The target is a putative zinc ribbon domain-containing protein from bacteria. Its binding site is a largely hydrophobic helical surface, bordered by loops and charged residues.

Target sequence: MADKCPSCGSCGMPLEKPEDFALGDVTRAYCRYCTDARGELLPYEQVLETNTRYYVQSQGITPDAATRLAQALLADMPAWRGRH

Starting nanobody sequence: EVQLLESGGGLVQPGGSLRLSCAASGFTFSSYLMSWVRQAPGKGPEWVSGIIKRGDEAFYAASVKGRFTISRDNSKNTLYLQMNSLRAEDTAVYYCARLHILGYEGSRDPRGQGTLVTVSS

Here is the predicted structure of the unmutated complex.
Amino acid sequence: MADKCPSCGSCGMPLEKPEDFALGDVTRAYCRYCTDARGELLPYEQVLETNTRYYVQSQGITPDAATRLAQALLADMPAWRGRH
Amino acid sequence: EVQLLESGGGLVQPGGSLRLSCAASGFTFSSYLMSWVRQAPGKGPEWVSGIIKRGDEAFYAASVKGRFTISRDNSKNTLYLQMNSLRAEDTAVYYCARLHILGYEGSRDPRGQGTLVTVSS
């Protein structure tokens, strides 16, 4: 009850609207940005690169910090914990 | 409703220290990465620091590394920023925010009023 919306199992993004989910399908575990056009989870390296680029371009984080932050974020996620 | 309330700002001389706090409510604080962002007069927002959910890894902008320390207490739903060796260029309104990943529009997230830090001799 304290947590009212799910989060992406890959990147932790809050899934607040149907369009946030893969394929717009609210039963899925991942967001549309971490999945391909068929709703399948993208490879780790692609998810990492895309999130790193987002941090640099959208939040003004330096490239070195952005890489480490994105790596640290993903390492704790259900999709990636224990796999990389 | 999600609320973030910053406090601890003030007027301080160069070389001084301040500790900022951010009280969070309306969401599961321990489930979110958190950040500090500052906005100096006439400038755009600047990311200062971020911290992961457990609080044992933290990251900093080059301009503040070694001087600022971010921390969190998940049992108190509170984010902190310890600011040491303050400089005039640190003068800004400081906001705490949930750190977002690709695809989440930060405009959907509520923001607090911020807390003003003024560093002046």

Numbering is sequential along each chain and follows no antibody scheme. Initially, the binder's CDR1, CDR2 and framework rest against the target between Ile61 and Leu73, while CDR3 also reaches target Tyr33, Tyr54 and Tyr55. Every structure and binding outcome here is computed rather than measured.

## Candidate 1: Leu102Phe

Applied to the starting binder, Leu102Phe is predicted to be detrimental to binding. This CDR3 leucine sits among target Tyr33, Thr50, Asn51 and Tyr54. The variant cannot be placed reliably, suggesting that the ring fits poorly in this version of the loop.

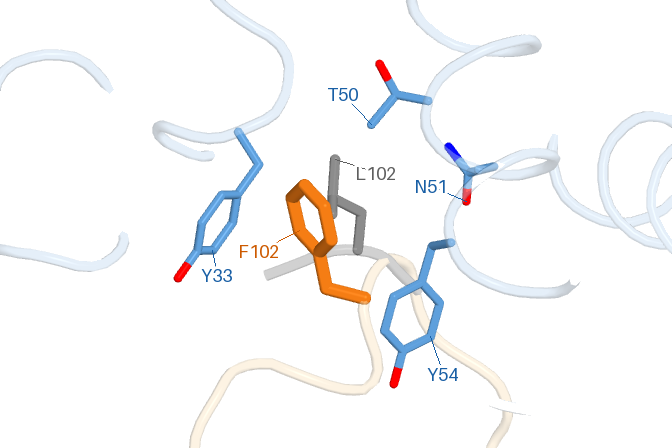
Leu102Phe, with the old side chain gray, the new one orange, and target Tyr33, Thr50, Asn51 and Tyr54 blue. Each close-up shows one of several predicted models, with close polar atoms joined by dashes; only those that persist from model to model count as bonds in the text.

## Candidate 2: Ile101Met

Ile101Met renders the binder neither more nor less potent in the prediction. This CDR3 position trades target Leu73 for Gly12, Met13 and Pro14. Binder Lys53 gains a salt bridge to target Asp76, while binder Trp47 leaves target Ala65. These changes may roughly cancel, and the start remains the running best.

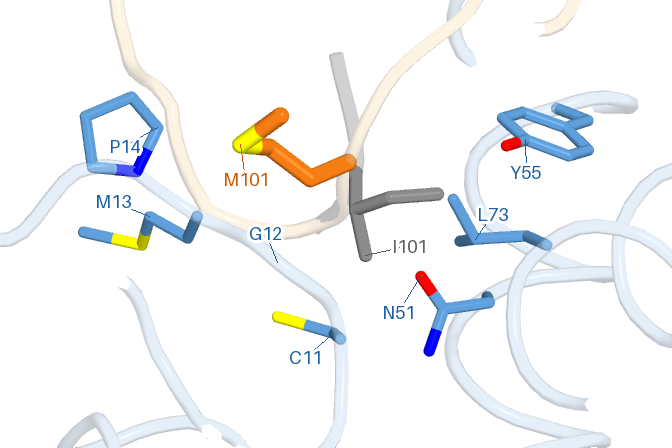
Ile101Met beside target Gly12, Met13, Pro14 and Leu73.

## Candidate 3: Phe59Ser

For Phe59Ser, predicted binding is sharply down. The CDR2 phenylalanine lies against target Arg68 and Leu69. Small, polar serine probably cannot replace that broad nonpolar contact, and no dependable binding arrangement emerges.

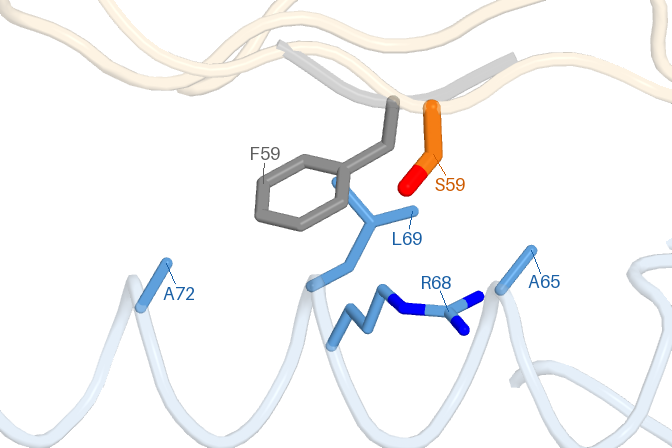
Phe59Ser with target Ala65, Arg68, Leu69 and Ala72.

## Candidate 4: Leu99His

Under Leu99His, the interface is predicted to become weaker. Leucine in CDR3 nestles against target Tyr55 and Leu69, a setting that plausibly disfavors a polar imidazole ring. The variant's own contacts are uncertain.

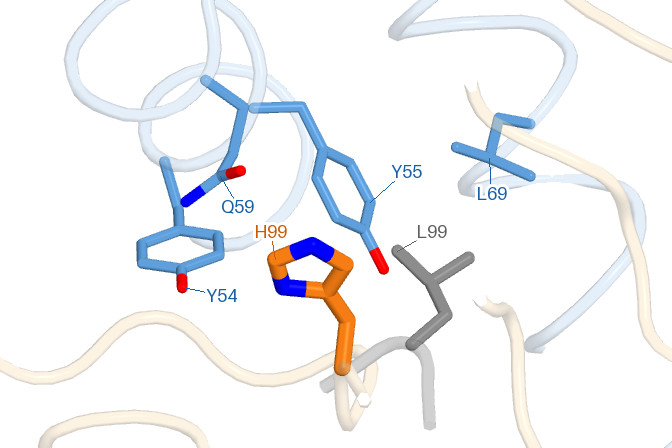
Leu99His near target Tyr54, Tyr55, Gln59 and Leu69.

## Candidate 5: Leu102Trp

Leu102Trp likely gives a poorer binder than the running best, according to the prediction. Tryptophan may be too bulky for the space leucine occupies beside target Tyr33 and Tyr54, although the modelled complex is too uncertain to show this.

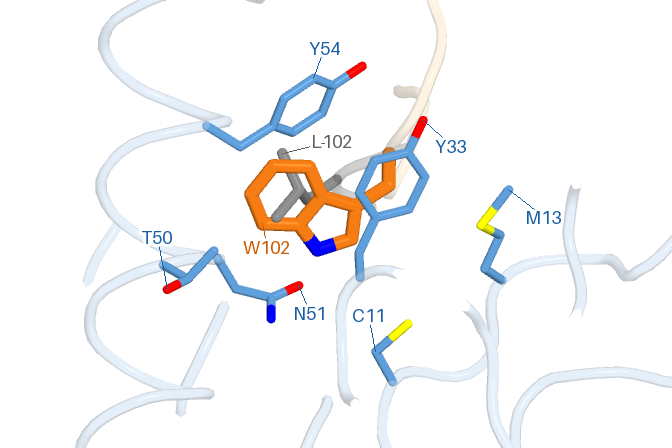
Leu102Trp among target Tyr33, Thr50, Asn51 and Tyr54.

## Candidate 6: Ile101Ser

Ile101Ser is expected to raise affinity and is carried forward. Whereas isoleucine touches target Leu73, serine lies against target Cys11 and hydrogen-bonds to its backbone, perhaps anchoring CDR3.

Elsewhere, binder Leu33 reaches target Ala72, binder Lys53 pairs with target Asp76, and the backbone of binder His100 hydrogen-bonds to target Tyr55. These gains apparently outweigh lost packing against target Ala65 and Thr50.

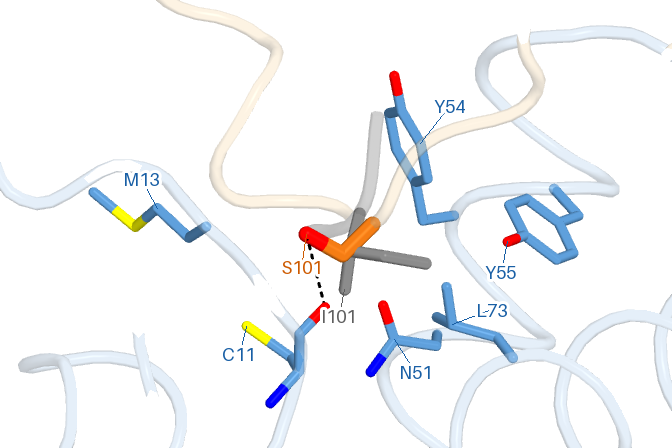
Ile101Ser with target Cys11, Met13, Tyr55 and Leu73.

## Candidate 7: His100Tyr

Applied to the new running best, His100Tyr is predicted to be highly detrimental. This CDR3 histidine bonds to target Tyr55 through its backbone, which tyrosine could also do. That contact therefore does not explain the loss, and the variant has no trustworthy placement to inspect.

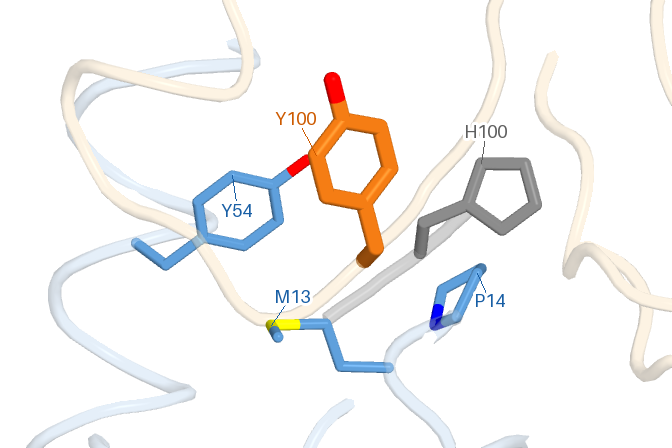
His100Tyr beside target Met13, Pro14 and Tyr54.

## Candidate 8: Glu57Ser

Glu57Ser is predicted to render the binder far less potent. The CDR2 glutamate forms a salt bridge with target Arg68, whereas serine hydrogen-bonds to target Asp76 in a repositioned complex. Despite some new contacts, the binder also loses its Lys53 salt bridge and its packing against target Ala72. The negative charge may help orient it.

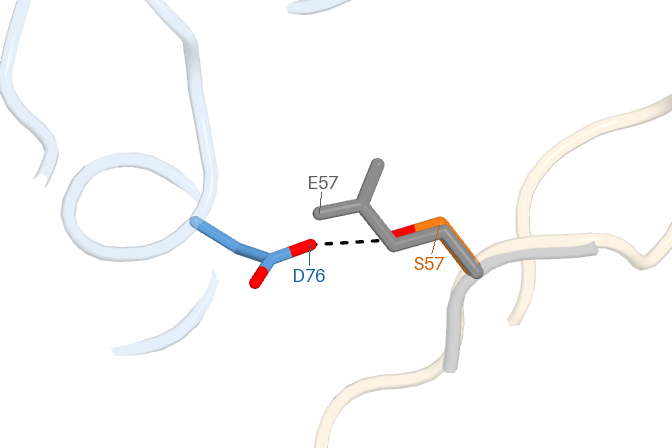
Glu57Ser near target Asp76, with the old binder superimposed on the new pose.

## Candidate 9: Leu99Met

With Leu99Met, computed binding is far down, and the binder's position becomes uncertain. Leucine now contacts target Tyr55, Ile61 and Leu69. Since methionine is also hydrophobic, leucine's compact, branched shape probably matters too.

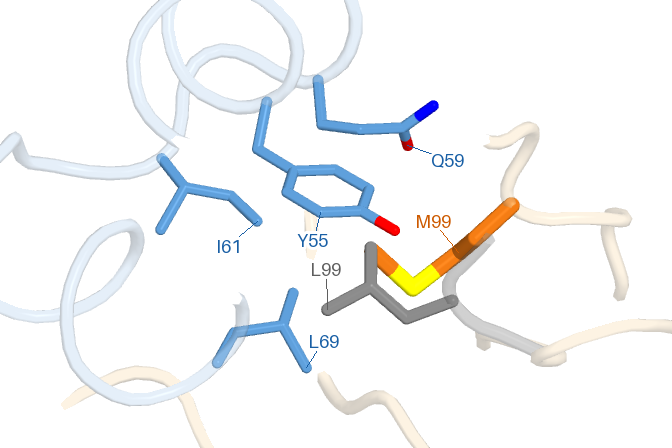
Leu99Met among target Tyr55, Gln59, Ile61 and Leu69.

## Candidate 10: Phe59Pro

Under Phe59Pro, the modelled interface becomes much weaker. Phenylalanine spans target Ala65, Arg68 and Leu69, but proline retains only Leu69. The binder shifts and loses its salt bridges to target Arg68 and Asp76. Both the missing aromatic surface and proline's constrained backbone may contribute.

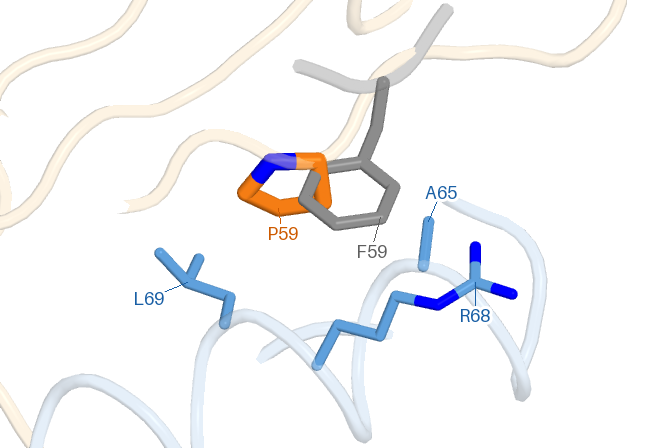
Phe59Pro with target Ala65, Arg68 and Leu69.

## Candidate 11: Phe59Leu

Phe59Leu is predicted to give a far poorer binder than the running best. Leucine preserves hydrophobicity yet yields no well-defined complex, suggesting that target Ala65, Arg68 and Leu69 are better covered by a flat aromatic ring.

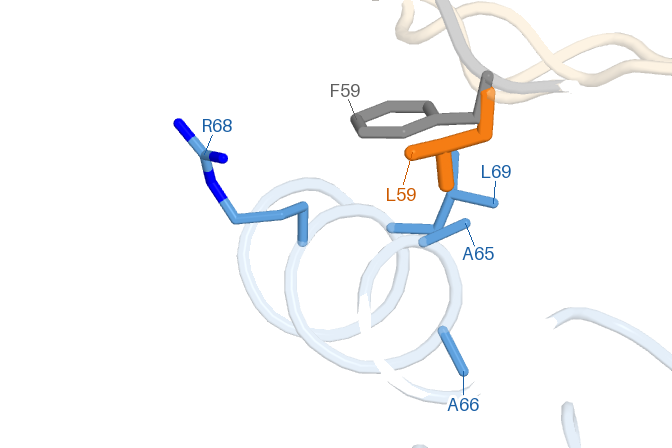
Phe59Leu overlaid on the earlier design's pose, with target Ala65, Ala66, Arg68 and Leu69.

## Candidate 12: Ile52Thr

Ile52Thr is expected to raise affinity, and it joins Ile101Ser in the running best. Both residues at this CDR2 position touch target Ala72. The gains lie elsewhere: binder Lys53 hydrogen-bonds to the backbone of target Leu73, and binder Tyr104 packs against and hydrogen-bonds to target Glu16. The smaller threonine may let the binder settle more closely.

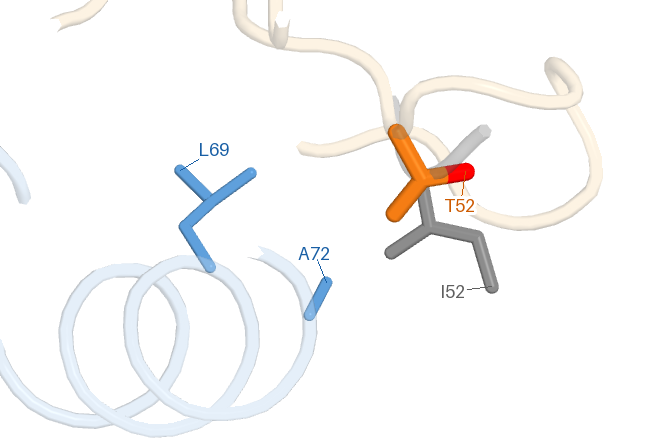
Ile52Thr beside target Leu69 and Ala72.

## Candidate 13: Leu102Phe

Applied to this binder, Leu102Phe is predicted to be beneficial and is kept. Leucine by now packs only against target Tyr54. Phenylalanine adds target Tyr33 and Thr50 while preserving a backbone hydrogen bond to target Asn51.

The same mutation is unfavorable in the starting design, so Ile101Ser, Ile52Thr or both may position CDR3 to accommodate the ring.

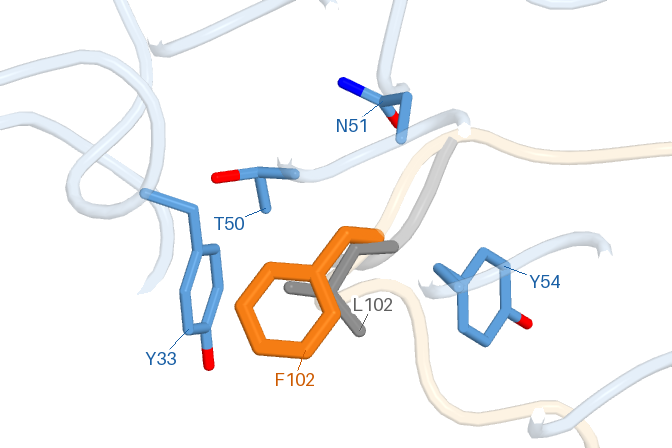
Leu102Phe among target Tyr33, Thr50, Asn51 and Tyr54.

## Candidate 14: Phe59Tyr

Phe59Tyr leaves the binder's predicted potency about the same and is not retained. Tyrosine preserves the packing against target Ala65, Arg68 and Leu69, consistent with an aromatic preference. Binder Thr28 loses its hydrogen bond to target Lys4, and binder Glu57 its salt bridge. That bridge alone therefore seems insufficient to explain the Glu57Ser result.

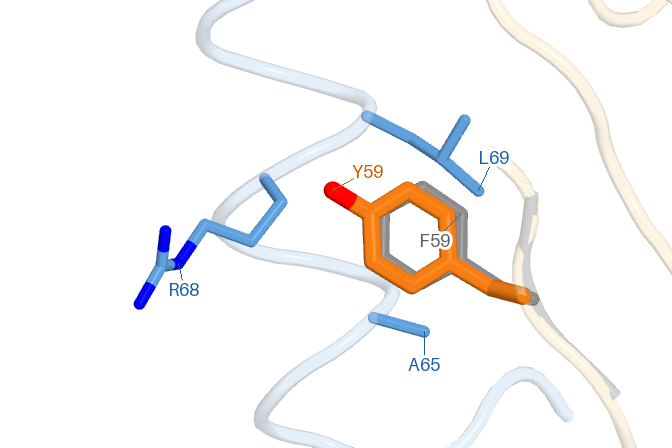
Phe59Tyr with target Ala65, Arg68 and Leu69.

## Candidate 15: Leu33Trp

For Leu33Trp, predicted binding falls steeply. This CDR1 leucine is surrounded by target Tyr55, Leu69, Ala72 and Leu73. Tryptophan probably overfills that space, though its placement is unresolved.

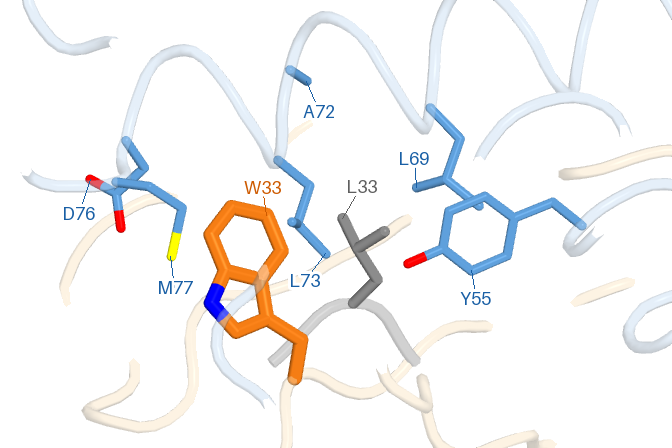
Leu33Trp among target Tyr55, Leu69, Ala72 and Leu73.

## Candidate 16: Arg108Asp

Under Arg108Asp, the interface is expected to become weaker. The CDR3 arginine forms salt bridges with target Glu16 and Asp20, despite lying near positively charged target Lys17. Aspartate makes no persistent contact, suggesting that the lost attractions matter more than any repulsion relieved.

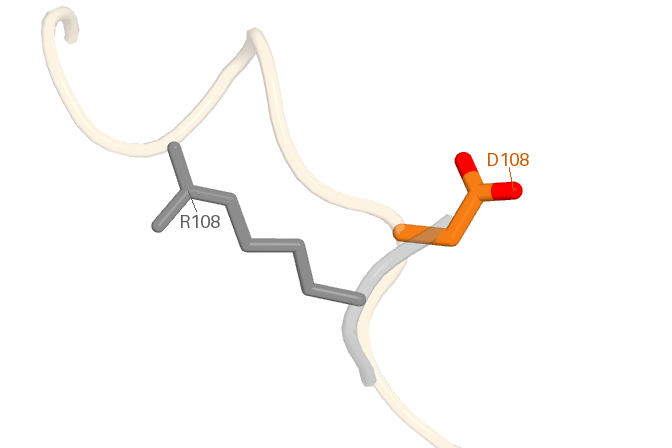
Arg108Asp, with the old binder superimposed on the new pose and no target residue close enough to draw.

## The resulting design

The overall best is candidate 13, which combines Ile52Thr, Ile101Ser and Leu102Phe. It is predicted to bind far better than the start, with a confidently modelled interface.

Final sequence: EVQLLESGGGLVQPGGSLRLSCAASGFTFSSYLMSWVRQAPGKGPEWVSGITKRGDEAFYAASVKGRFTISRDNSKNTLYLQMNSLRAEDTAVYYCARLHSFGYEGSRDPRGQGTLVTVSS

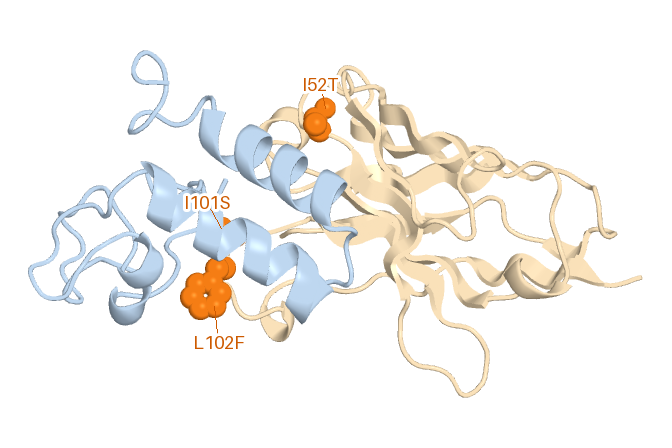
The final complex, with the target pale blue, the binder pale orange and the side chains that differ from the start as orange spheres.

The predictions favor a closely fitted hydrophobic core: leucines at binder positions 33 and 99 against target Tyr55 and Leu69, and phenylalanine or tyrosine at binder position 59. They prefer the smaller, polar Thr52 and Ser101 to isoleucines in the binder. With those present, binder Phe102 suits the patch around target Tyr33 and Tyr54.

Around this core, the predictions favor keeping binder His100 and complementary charges, with binder Glu57 facing target Arg68 and binder Arg108 facing target Glu16 and Asp20. In the binder, they disfavor tryptophan at 33 or 102, serine at 57, the nonaromatic residues tried at 59, histidine or methionine at 99, tyrosine at 100 and charge reversal at 108.